Designing a minibinder against a DUF3168 domain-containing protein

The target is a DUF3168 domain-containing protein from Alphaproteobacteria.

Target sequence: MTSASVALRAAVHAALRSDSGLAAVLGGSHVYDEPPRNVAFPYVTLGEARLSDLSGDGGTTQEHQLTLHAWSRQGGHREAHTIAGALLQALDDAPLPLGGHRLVNFRFSVADIRRERDGRTYHALVRFRAVTEPSA

Starting binder sequence: SPGDRPYVVVELPDGEVFVVPTPSPDPEDVERALEEEDLAEREGSPVIRLKSSKPPGSIFEEVLEILEEN

Predicted structure:
């Protein structure tokens, strides 16, 4: 039986890789759990996931925070913001199938978009919050 | 220019979306910045409430418009 966090991460990865809007902005299915060494820009990586137990729900209800990272070198803030928007369009309130778990909600939480110290790379941190319960 | 200031884009549980001038996406820092906005007068405030959260993909186009205008 797959854990809720493993199921959620796999579902998010699959949804992003199959999303035509995101693929158009990235120029392909450039979504990675671990990027290759010579990855082409722009791309998205699945970052940190954090899990906590929501007490008082009468079961194993869990809250997840999933951070996604987008990386851009198109010269300016626009591409990173466009990718962040595509991530929200693909995932916000999405009914992701989790197999063995019920996704109660999946919502955008916060984004932090900045130019990196190398002066060329723009980084978008985009975080989502999910709540899962065991399937009945 | 506004494009050089650190900020985050945050969606609250009620669906309101804000551009918040803070160097950190941590909830405590975001909440502090939002509380300081409530105490200060809105005029000239660096915290910006977005007009629409729908469709979700348009949030960041609105952010770009705000940054380019300011």
């Amino acid at each position: 039986m797959t854990s809720a966090s493993v199921a959620l991460r796999a579902a998010v990865h699959a949804a992003l890789r199959s999303d035509s809007g995101l693929a158009a902005v990235l120029g392909g299915s450039h979504v990675y759990d671990e990027p290759p060494r010579n990855v082409a820009f722009p791309y998205v990586t699945l970052g940190e996931a954090r899990l906590s137990d929501l007490s008082g729900d009468g079961g194993t209800t869990q809250e997840h925070q999933l951070t996604l990272h987008a990386w851009s070198r198109q010269g300016g803030h626009r591409e990173a913001h466009t990718i962040a928007g595509a991530l929200l369009q693909a995932l916000d309130d999405a009914p992701l199938p989790l197999g063995g778990h019920r996704l109660v909600n999946f919502r955008f939480s916060v984004a932090d978009i900045r130019r990196e110290r190398d002066g060329r790379t723009y980084h978008a941190l985009v975080r989502f919050r999910a709540v899962t319960e065991p399937s009945a | 220019s506004p494009g050089d200031r650190p900020y985050v884009v945050v969606e609250l549980p009620d669906g309101e979306v804000f551009v918040v001038p803070t160097p950190s996406p941590d909830p405590e820092d975001v909440e502090r910045a939002l509380e300081e906005e409530d105490l200060a007068e809105r005029e000239g405030s660096p915290v910006i409430r977005l007009k629409s959260s729908k469709p979700p993909g348009s949030i960041f186009e609105e952010v770009l418009e705000i940054l380019e205008e300011n």

Every structure here, like every gain, loss or lack of change in binding, is computed rather than measured.

Problem. The starting binder is the first template, the design to beat. In its second helix, Phe60 rests against target His81, Ala84, Gly85, Leu88, Ala111 and Ile113, Leu64 meets target Arg78 and His81, and Glu68 forms a salt bridge with that arginine. What do the replacements F60I, L64V and E68L do?

Solution. The mutant is predicted to bind more weakly, in a different pose. Ile60 reaches only target Gly85, Val64 only target Arg78, and Leu68 has no lasting partner. Reduced hydrophobic coverage and the missing charge pair may both contribute.

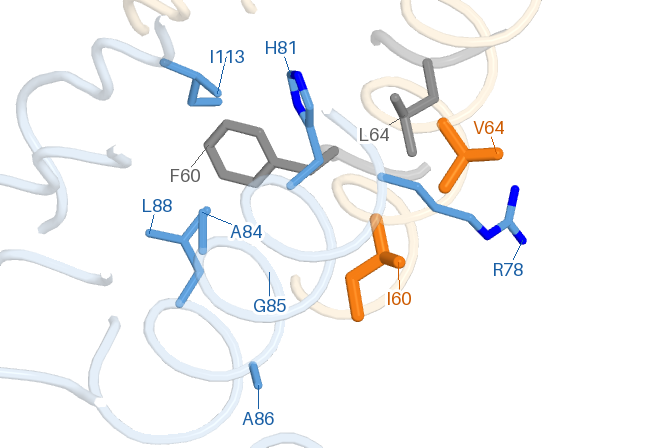
F60I and L64V near target Arg78, His81, Gly85 and Leu88, with old side chains gray, new ones orange and target residues blue. Each close-up shows one of several predicted models, with close polar atoms joined by dashes; the text counts only contacts that most of the models share.

Problem. Binder Pro25, in a loop, lies against target Val110 and Asp112. How does P25D fare?

Solution. It scores above the template and takes its place. Asp25 makes no stable contact, but the pose shifts. Binder Arg5 gains a salt bridge to target Asp92, and binder Glu16 meets target Arg114 while nearing Asp112. Binder Tyr7 loses its hydrogen bond to target His81, and binder Val8 leaves target Val110 and Asp112. The benefit probably comes from this repositioning.

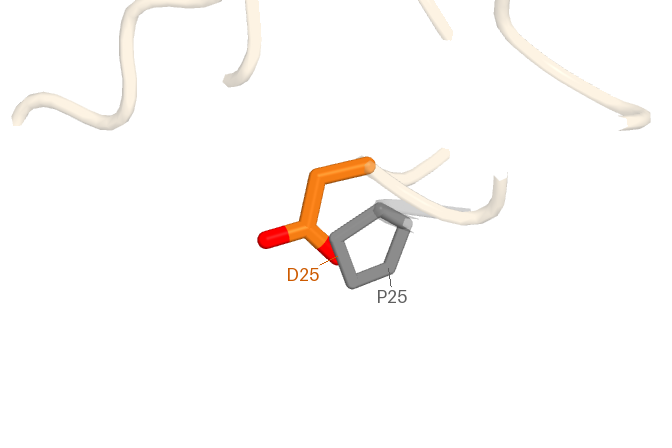
P25D, with the old binder laid onto the new pose and no target residue close enough to draw.

Problem. In the binder's second strand, Val19 contacts target Phe108 and shares a backbone hydrogen bond with target Ala111. What follows from V19R?

Solution. A much weaker binder is expected, and no reliable bound arrangement emerges. A long, charged side chain probably fits poorly in this hydrophobic spot where the strands pair.

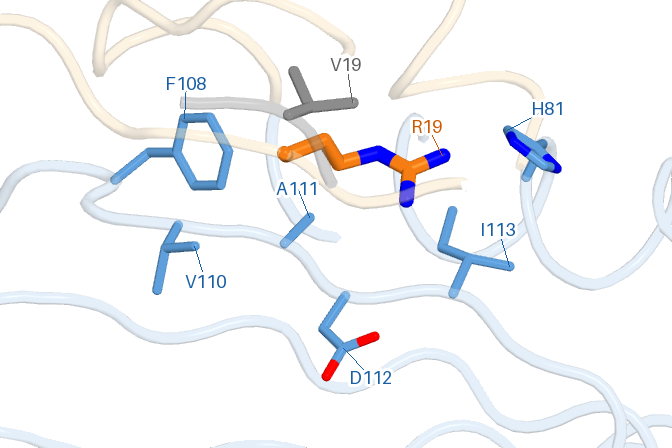
V19R laid onto the earlier pose, near target Phe108, Ala111 and Ile113.

Problem. Binder Glu11, in the first strand, has no regular target partner. Glu16, in the second, touches target Arg114 near the like-charged Asp112, and Glu37, in the binder's first helix, touches target Val110. How do E11F, E16S and E37Q compare?

Solution. The mutant outperforms the template in silico, and all three replacements carry forward. Ser16 and Gln37 keep the packing contacts, while Phe11 gains none. Binder Val63 now meets target His81, and binder Leu64 and Leu67 reach target His77. Less repulsion near target Asp112 is a plausible reason, though no replacement is tested alone.

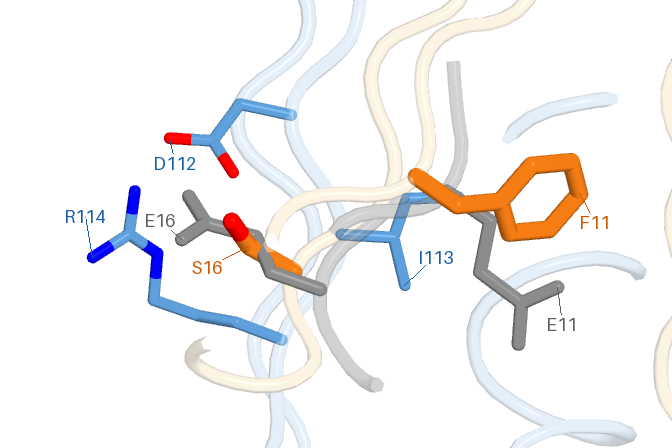
E16S and E11F, with target Asp112, Ile113 and Arg114.

Problem. Binder Phe18, in the second strand, lies on target Asp112. In the second helix, binder Leu64 contacts target His77, Arg78 and His81, and binder Leu67 also meets His77. What happens with F18K, L64V and L67P?

Solution. Predicted binding is far weaker, with no dependable pose. Proline may disrupt the helix while the other replacements remove packing surface, but their effects cannot be separated.

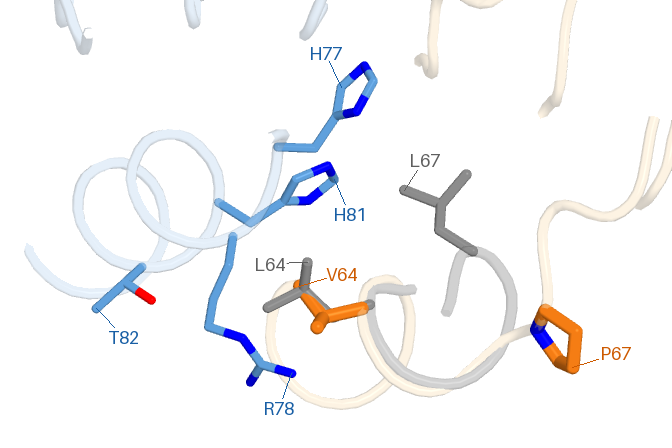
L64V and L67P, with target His77, Arg78, His81 and Thr82.

Problem. Binder Val20, in the second strand, grazes target Ser109 and Val110. Binder Phe60 spans the target's helix and strand, and binder Leu64 covers target His77, Arg78 and His81. What is the effect of V20I, F60P and L64A?

Solution. This mutant scores far below the template. Ile20 stays marginal, Pro60 loses target Gly85, Ala111 and Ile113, and Ala64 retains only target His81. Binder Pro56 also leaves target Leu88. A new hydrogen bond from the Pro60 backbone to His81 apparently cannot offset the thinner packing.

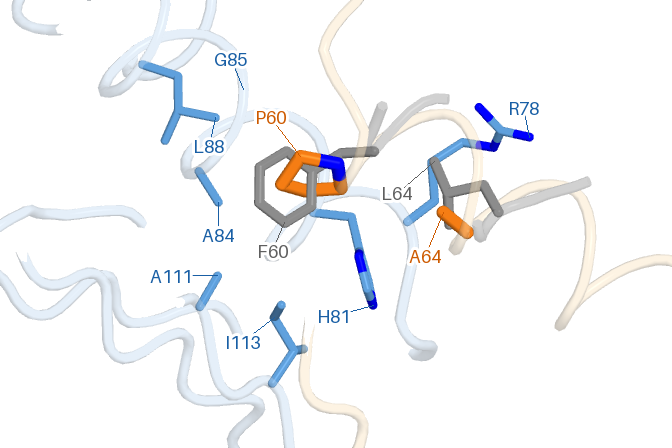
F60P and L64A, with target Arg78, His81, Leu88 and Ile113.

Problem. Binder Pro55, in the loop before the second helix, just brushes target Gln89. What does P55Y do?

Solution. The mutant is predicted to bind much more weakly. Tyr55 settles against Gln89, binder Phe18 and Val20 gain target Val110, and binder Asp29 gains target Ser109. However, binder Gln37 leaves Val110, and binder Leu64 and Leu67 leave target His77. The rigid proline may help position the helix that follows.

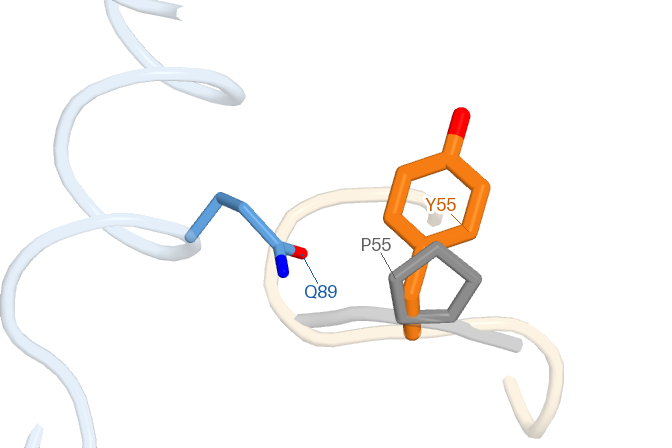
P55Y beside target Gln89.

Problem. Binder Gln37 touches target Val110, binder Pro55 skims target Gln89, and binder Phe60 reaches from target His81 to Ile113. How do Q37I, P55H and F60I perform?

Solution. Together they underperform badly in silico. His55 contacts target Leu88 and Gln89, but Ile37 disengages, Ile60 misses target Ala111 and Ile113, and binder Val63 and Leu64 lose target His81 and His77, respectively. New contacts from binder Gly15, Val17 and Asp26 seem insufficient to compensate for a less well seated helix.

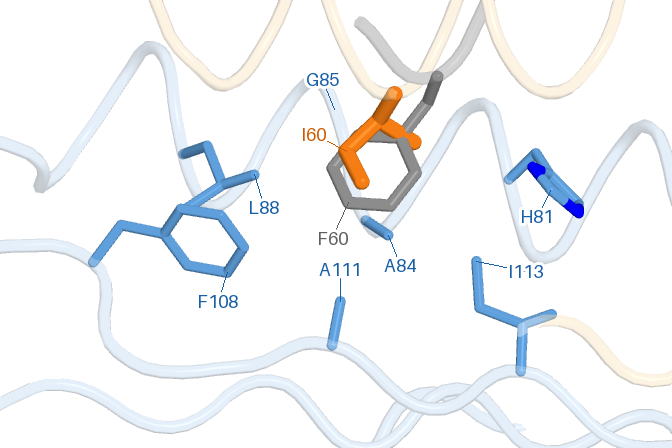
F60I, with target His81, Leu88, Ala111 and Ile113.

Problem. Binder Val17, in the second strand, pairs its backbone with target Ile113, while binder Val63 and Leu67 touch target His81 and His77, respectively. What comes of V17H, V63Y and L67N?

Solution. The mutant is expected to be a far weaker binder. His17 keeps the pairing, touches all three target residues and hydrogen-bonds to His81, but Tyr63 and Asn67 lose contact. Binder Tyr7, Pro56 and Phe60 also release target Phe108, Leu88 and Ile113, respectively. Lost hydrophobic packing probably outweighs the gains.

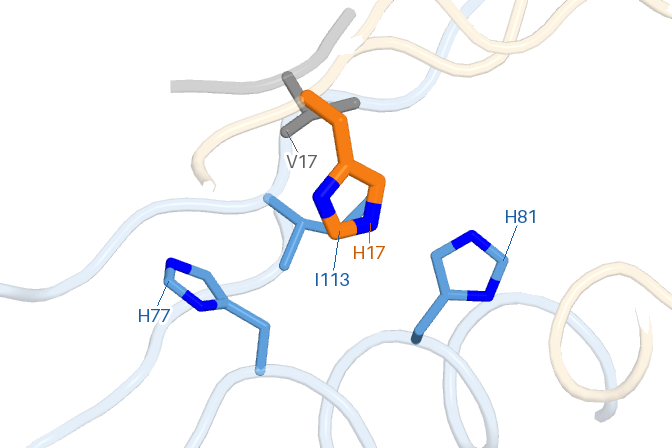
V17H, with target His77, His81 and Ile113.

Problem. Binder Phe60 covers His81, Ala84, Gly85 and Leu88 on the target's helix, plus Ala111 and Ile113 on its strand. How does F60V compare?

Solution. It scores below the template. Val60 contacts only target His81, through packing and a backbone hydrogen bond, and binder Leu67 leaves target His77. Small Ala84 and Gly85 likely leave a hollow on the target that a ring fills better than valine.

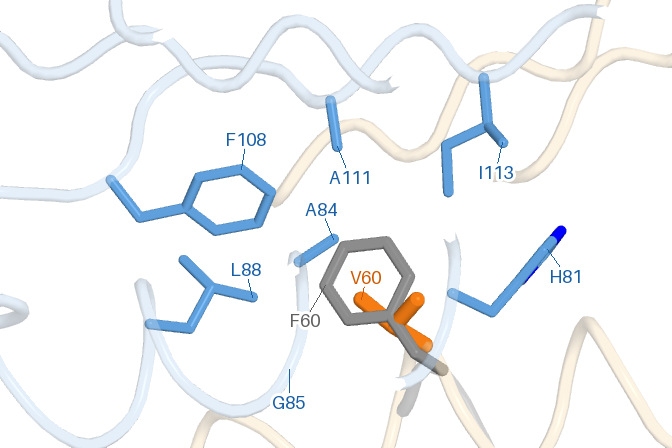
F60V, with target His81, Ala84, Gly85 and Leu88.

Problem. In the binder's first strand, Arg5 forms a salt bridge with target Asp92 and Tyr7 leans on target Phe108. Binder Glu61, in the second helix, has no persistent target contact. What do R5K, Y7I and E61G bring?

Solution. Modelled binding is much weaker. None of the new residues holds a target contact, although lysine preserves the charge. Binder Val17 and Leu67 take over from Val63 at target His81, and binder Leu64 leaves target His77. The lost strand contacts may matter, as may glycine's tendency to loosen helices.

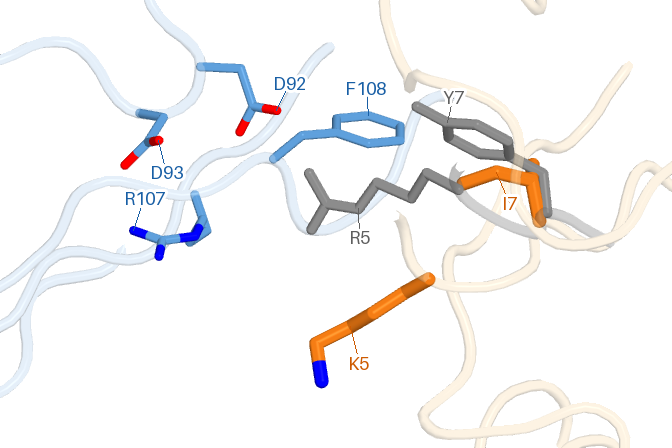
R5K and Y7I, with target Asp92, Asp93, Arg107 and Phe108.

Problem. Binder Phe18 rests on target Asp112, binder Pro55 grazes target Gln89, and binder Glu68 pairs with target Arg78. What results from F18D, P55I and E68N?

Solution. The mutant scores far below the template and yields no trustworthy pose. Asp18 could repel target Asp112, and neutral Asn68 cannot form a salt bridge, but the share of each replacement is unknown.

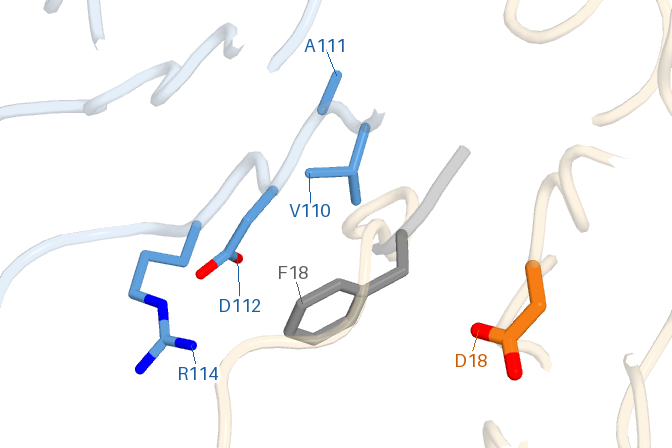
F18D laid onto the earlier pose, near target Val110, Asp112 and Arg114.

Problem. Binder Val63, in the second helix, sits against target His81. What does V63S change?

Solution. A much weaker binder is predicted. Ser63 hydrogen-bonds to His81, and the binder adopts another pose. A polar bond appears to be a poor substitute for valine's nonpolar fit against the ring.

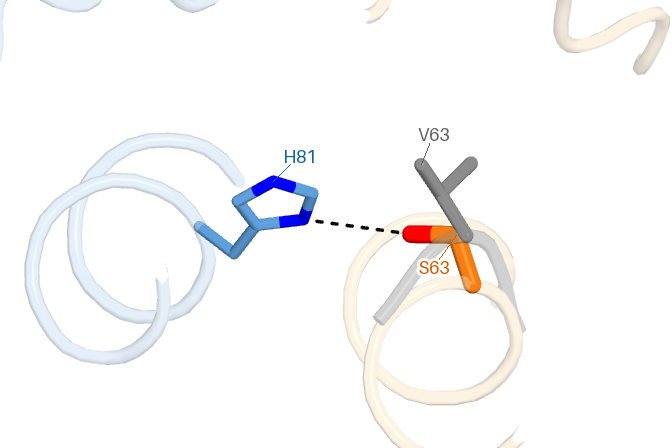
V63S beside target His81.

Problem. Binder Phe60 bridges the target's helix around His81 and its strand at Ala111 and Ile113. How does F60I fare alone?

Solution. It underperforms by a wide margin in silico. Ile60 keeps the helix contacts but misses the strand, while binder Val63 loses target His81 and binder Leu64 loses target His77. The ring's reach seems important. The contacts do not explain why valine, which touches less, suffers less.

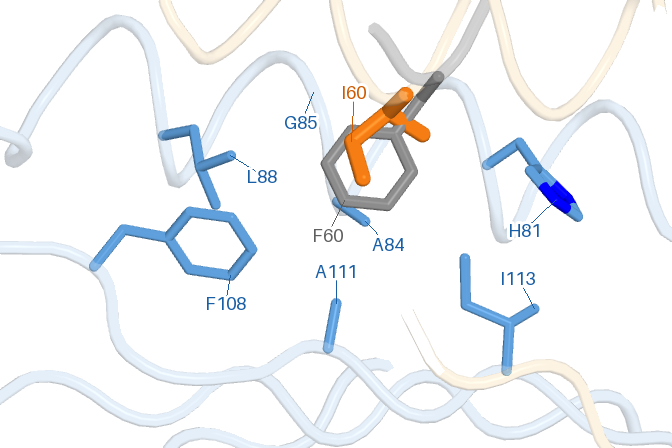
F60I, with target His81, Gly85, Ala111 and Ile113.

Problem. Binder Pro6 and Leu12, in the first strand, and Gly44, in a loop, make no lasting target contact. What is the effect of P6F, L12A and G44N?

Solution. The mutant is predicted to bind more tightly and becomes the template. The new residues also lack stable target contacts. Elsewhere, binder Ser16 gains a hydrogen bond to target Arg114 and binder Glu61 a salt bridge to target Arg78, while binder Leu67 leaves target His77. The effect is presumably indirect, perhaps an adjustment of the fold, and cannot be assigned to one replacement.

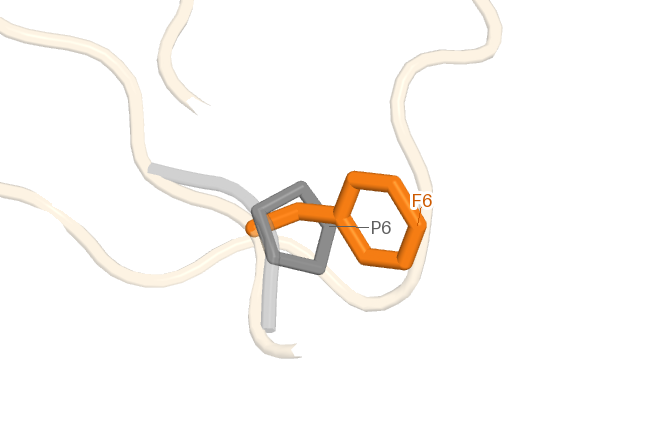
P6F, with no target residue close enough to draw.

Problem. In the binder's second strand, Val17 pairs with the backbone of target Ile113, and Pro21 touches target Phe108 and Ser109. Binder Glu68 forms a salt bridge with target Arg78. How do V17M, P21H and E68W perform?

Solution. They score far below the template. Met17 adds packing against target His81 and Ile113, His21 adds a backbone hydrogen bond to target Ser109, and binder Asp14 pairs with target Arg114. Yet Trp68 only skims Arg78, binder Ser16 loses its hydrogen bond, and binder Val63 leaves His81. These losses may outweigh the additions.

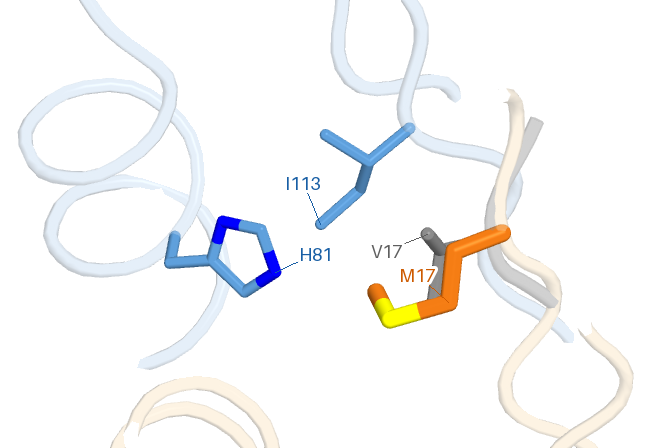
V17M, with target His81 and Ile113.

Problem. In this template, binder Val63 still lies against target His81. What happens with V63G?

Solution. The mutant is expected to bind far more weakly. Gly63 has no stable target contact and binder Glu61 loses its salt bridge to target Arg78, although binder Gln37 gains a hydrogen bond to the backbone of target Ser109. As with serine, losing valine's packing is a likely cause, and glycine may also loosen the helix.

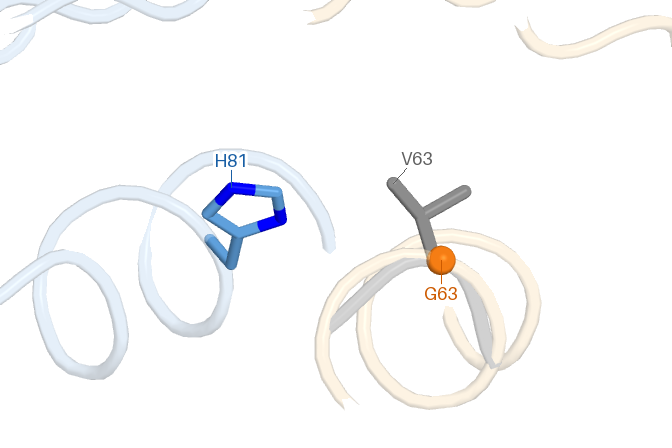
V63G beside target His81.

The best design overall carries P6F, E11F, L12A, E16S, P25D, E37Q and G44N. It is predicted to bind much more tightly than the starting binder, with a confidently modelled interface.

Final binder sequence: SPGDRFYVVVFAPDGSVFVVPTPSDDPEDVERALEEQDLAERENSPVIRLKSSKPPGSIFEEVLEILEEN

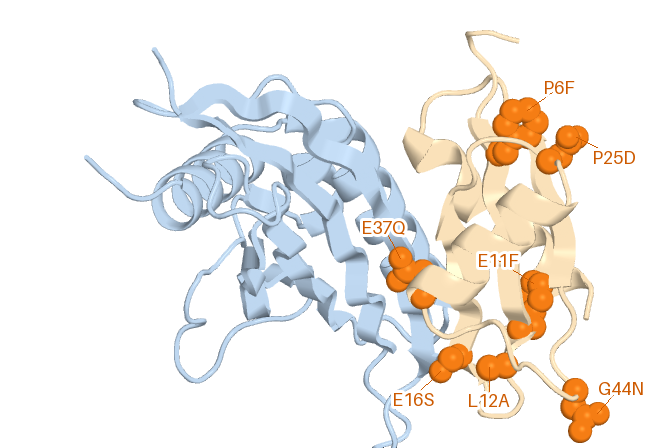
The whole final complex, with the target pale blue, the binder pale orange and side chains that differ from the start as orange spheres.

The predictions favor a binder that grips this target with both a helix and a strand. On the binder's second helix, they favor aromatic Phe60 spanning the target's helix and strand, compact nonpolar Val63 against target His81, and hydrophobic Leu64 alongside. Binder Pro56 covers target Leu88 and Asp92, while the acidic binder residues Glu61 and Glu68 pair with target Arg78.

On the binder's second strand, the favored arrangement has Val17 and Val19 bonding to the backbone of target Ile113 and Ala111, Phe18 over target Asp112, and small, neutral Ser16 at target Arg114. Binder Tyr7, Val19 and Pro21 gather around target Phe108, binder Arg5 pairs with target Asp92, and binder Gln37 rests on target Val110.

The preferences are clearest where single replacements test them. The predictions favor aspartate over proline at binder position 25, and disfavor smaller aliphatic residues at 60, serine or glycine at 63, arginine at 19 and tyrosine in place of Pro55. More broadly, they favor keeping the hydrophobic center intact while adjusting its surroundings, and avoiding new contacts that come at the expense of the helix's fit.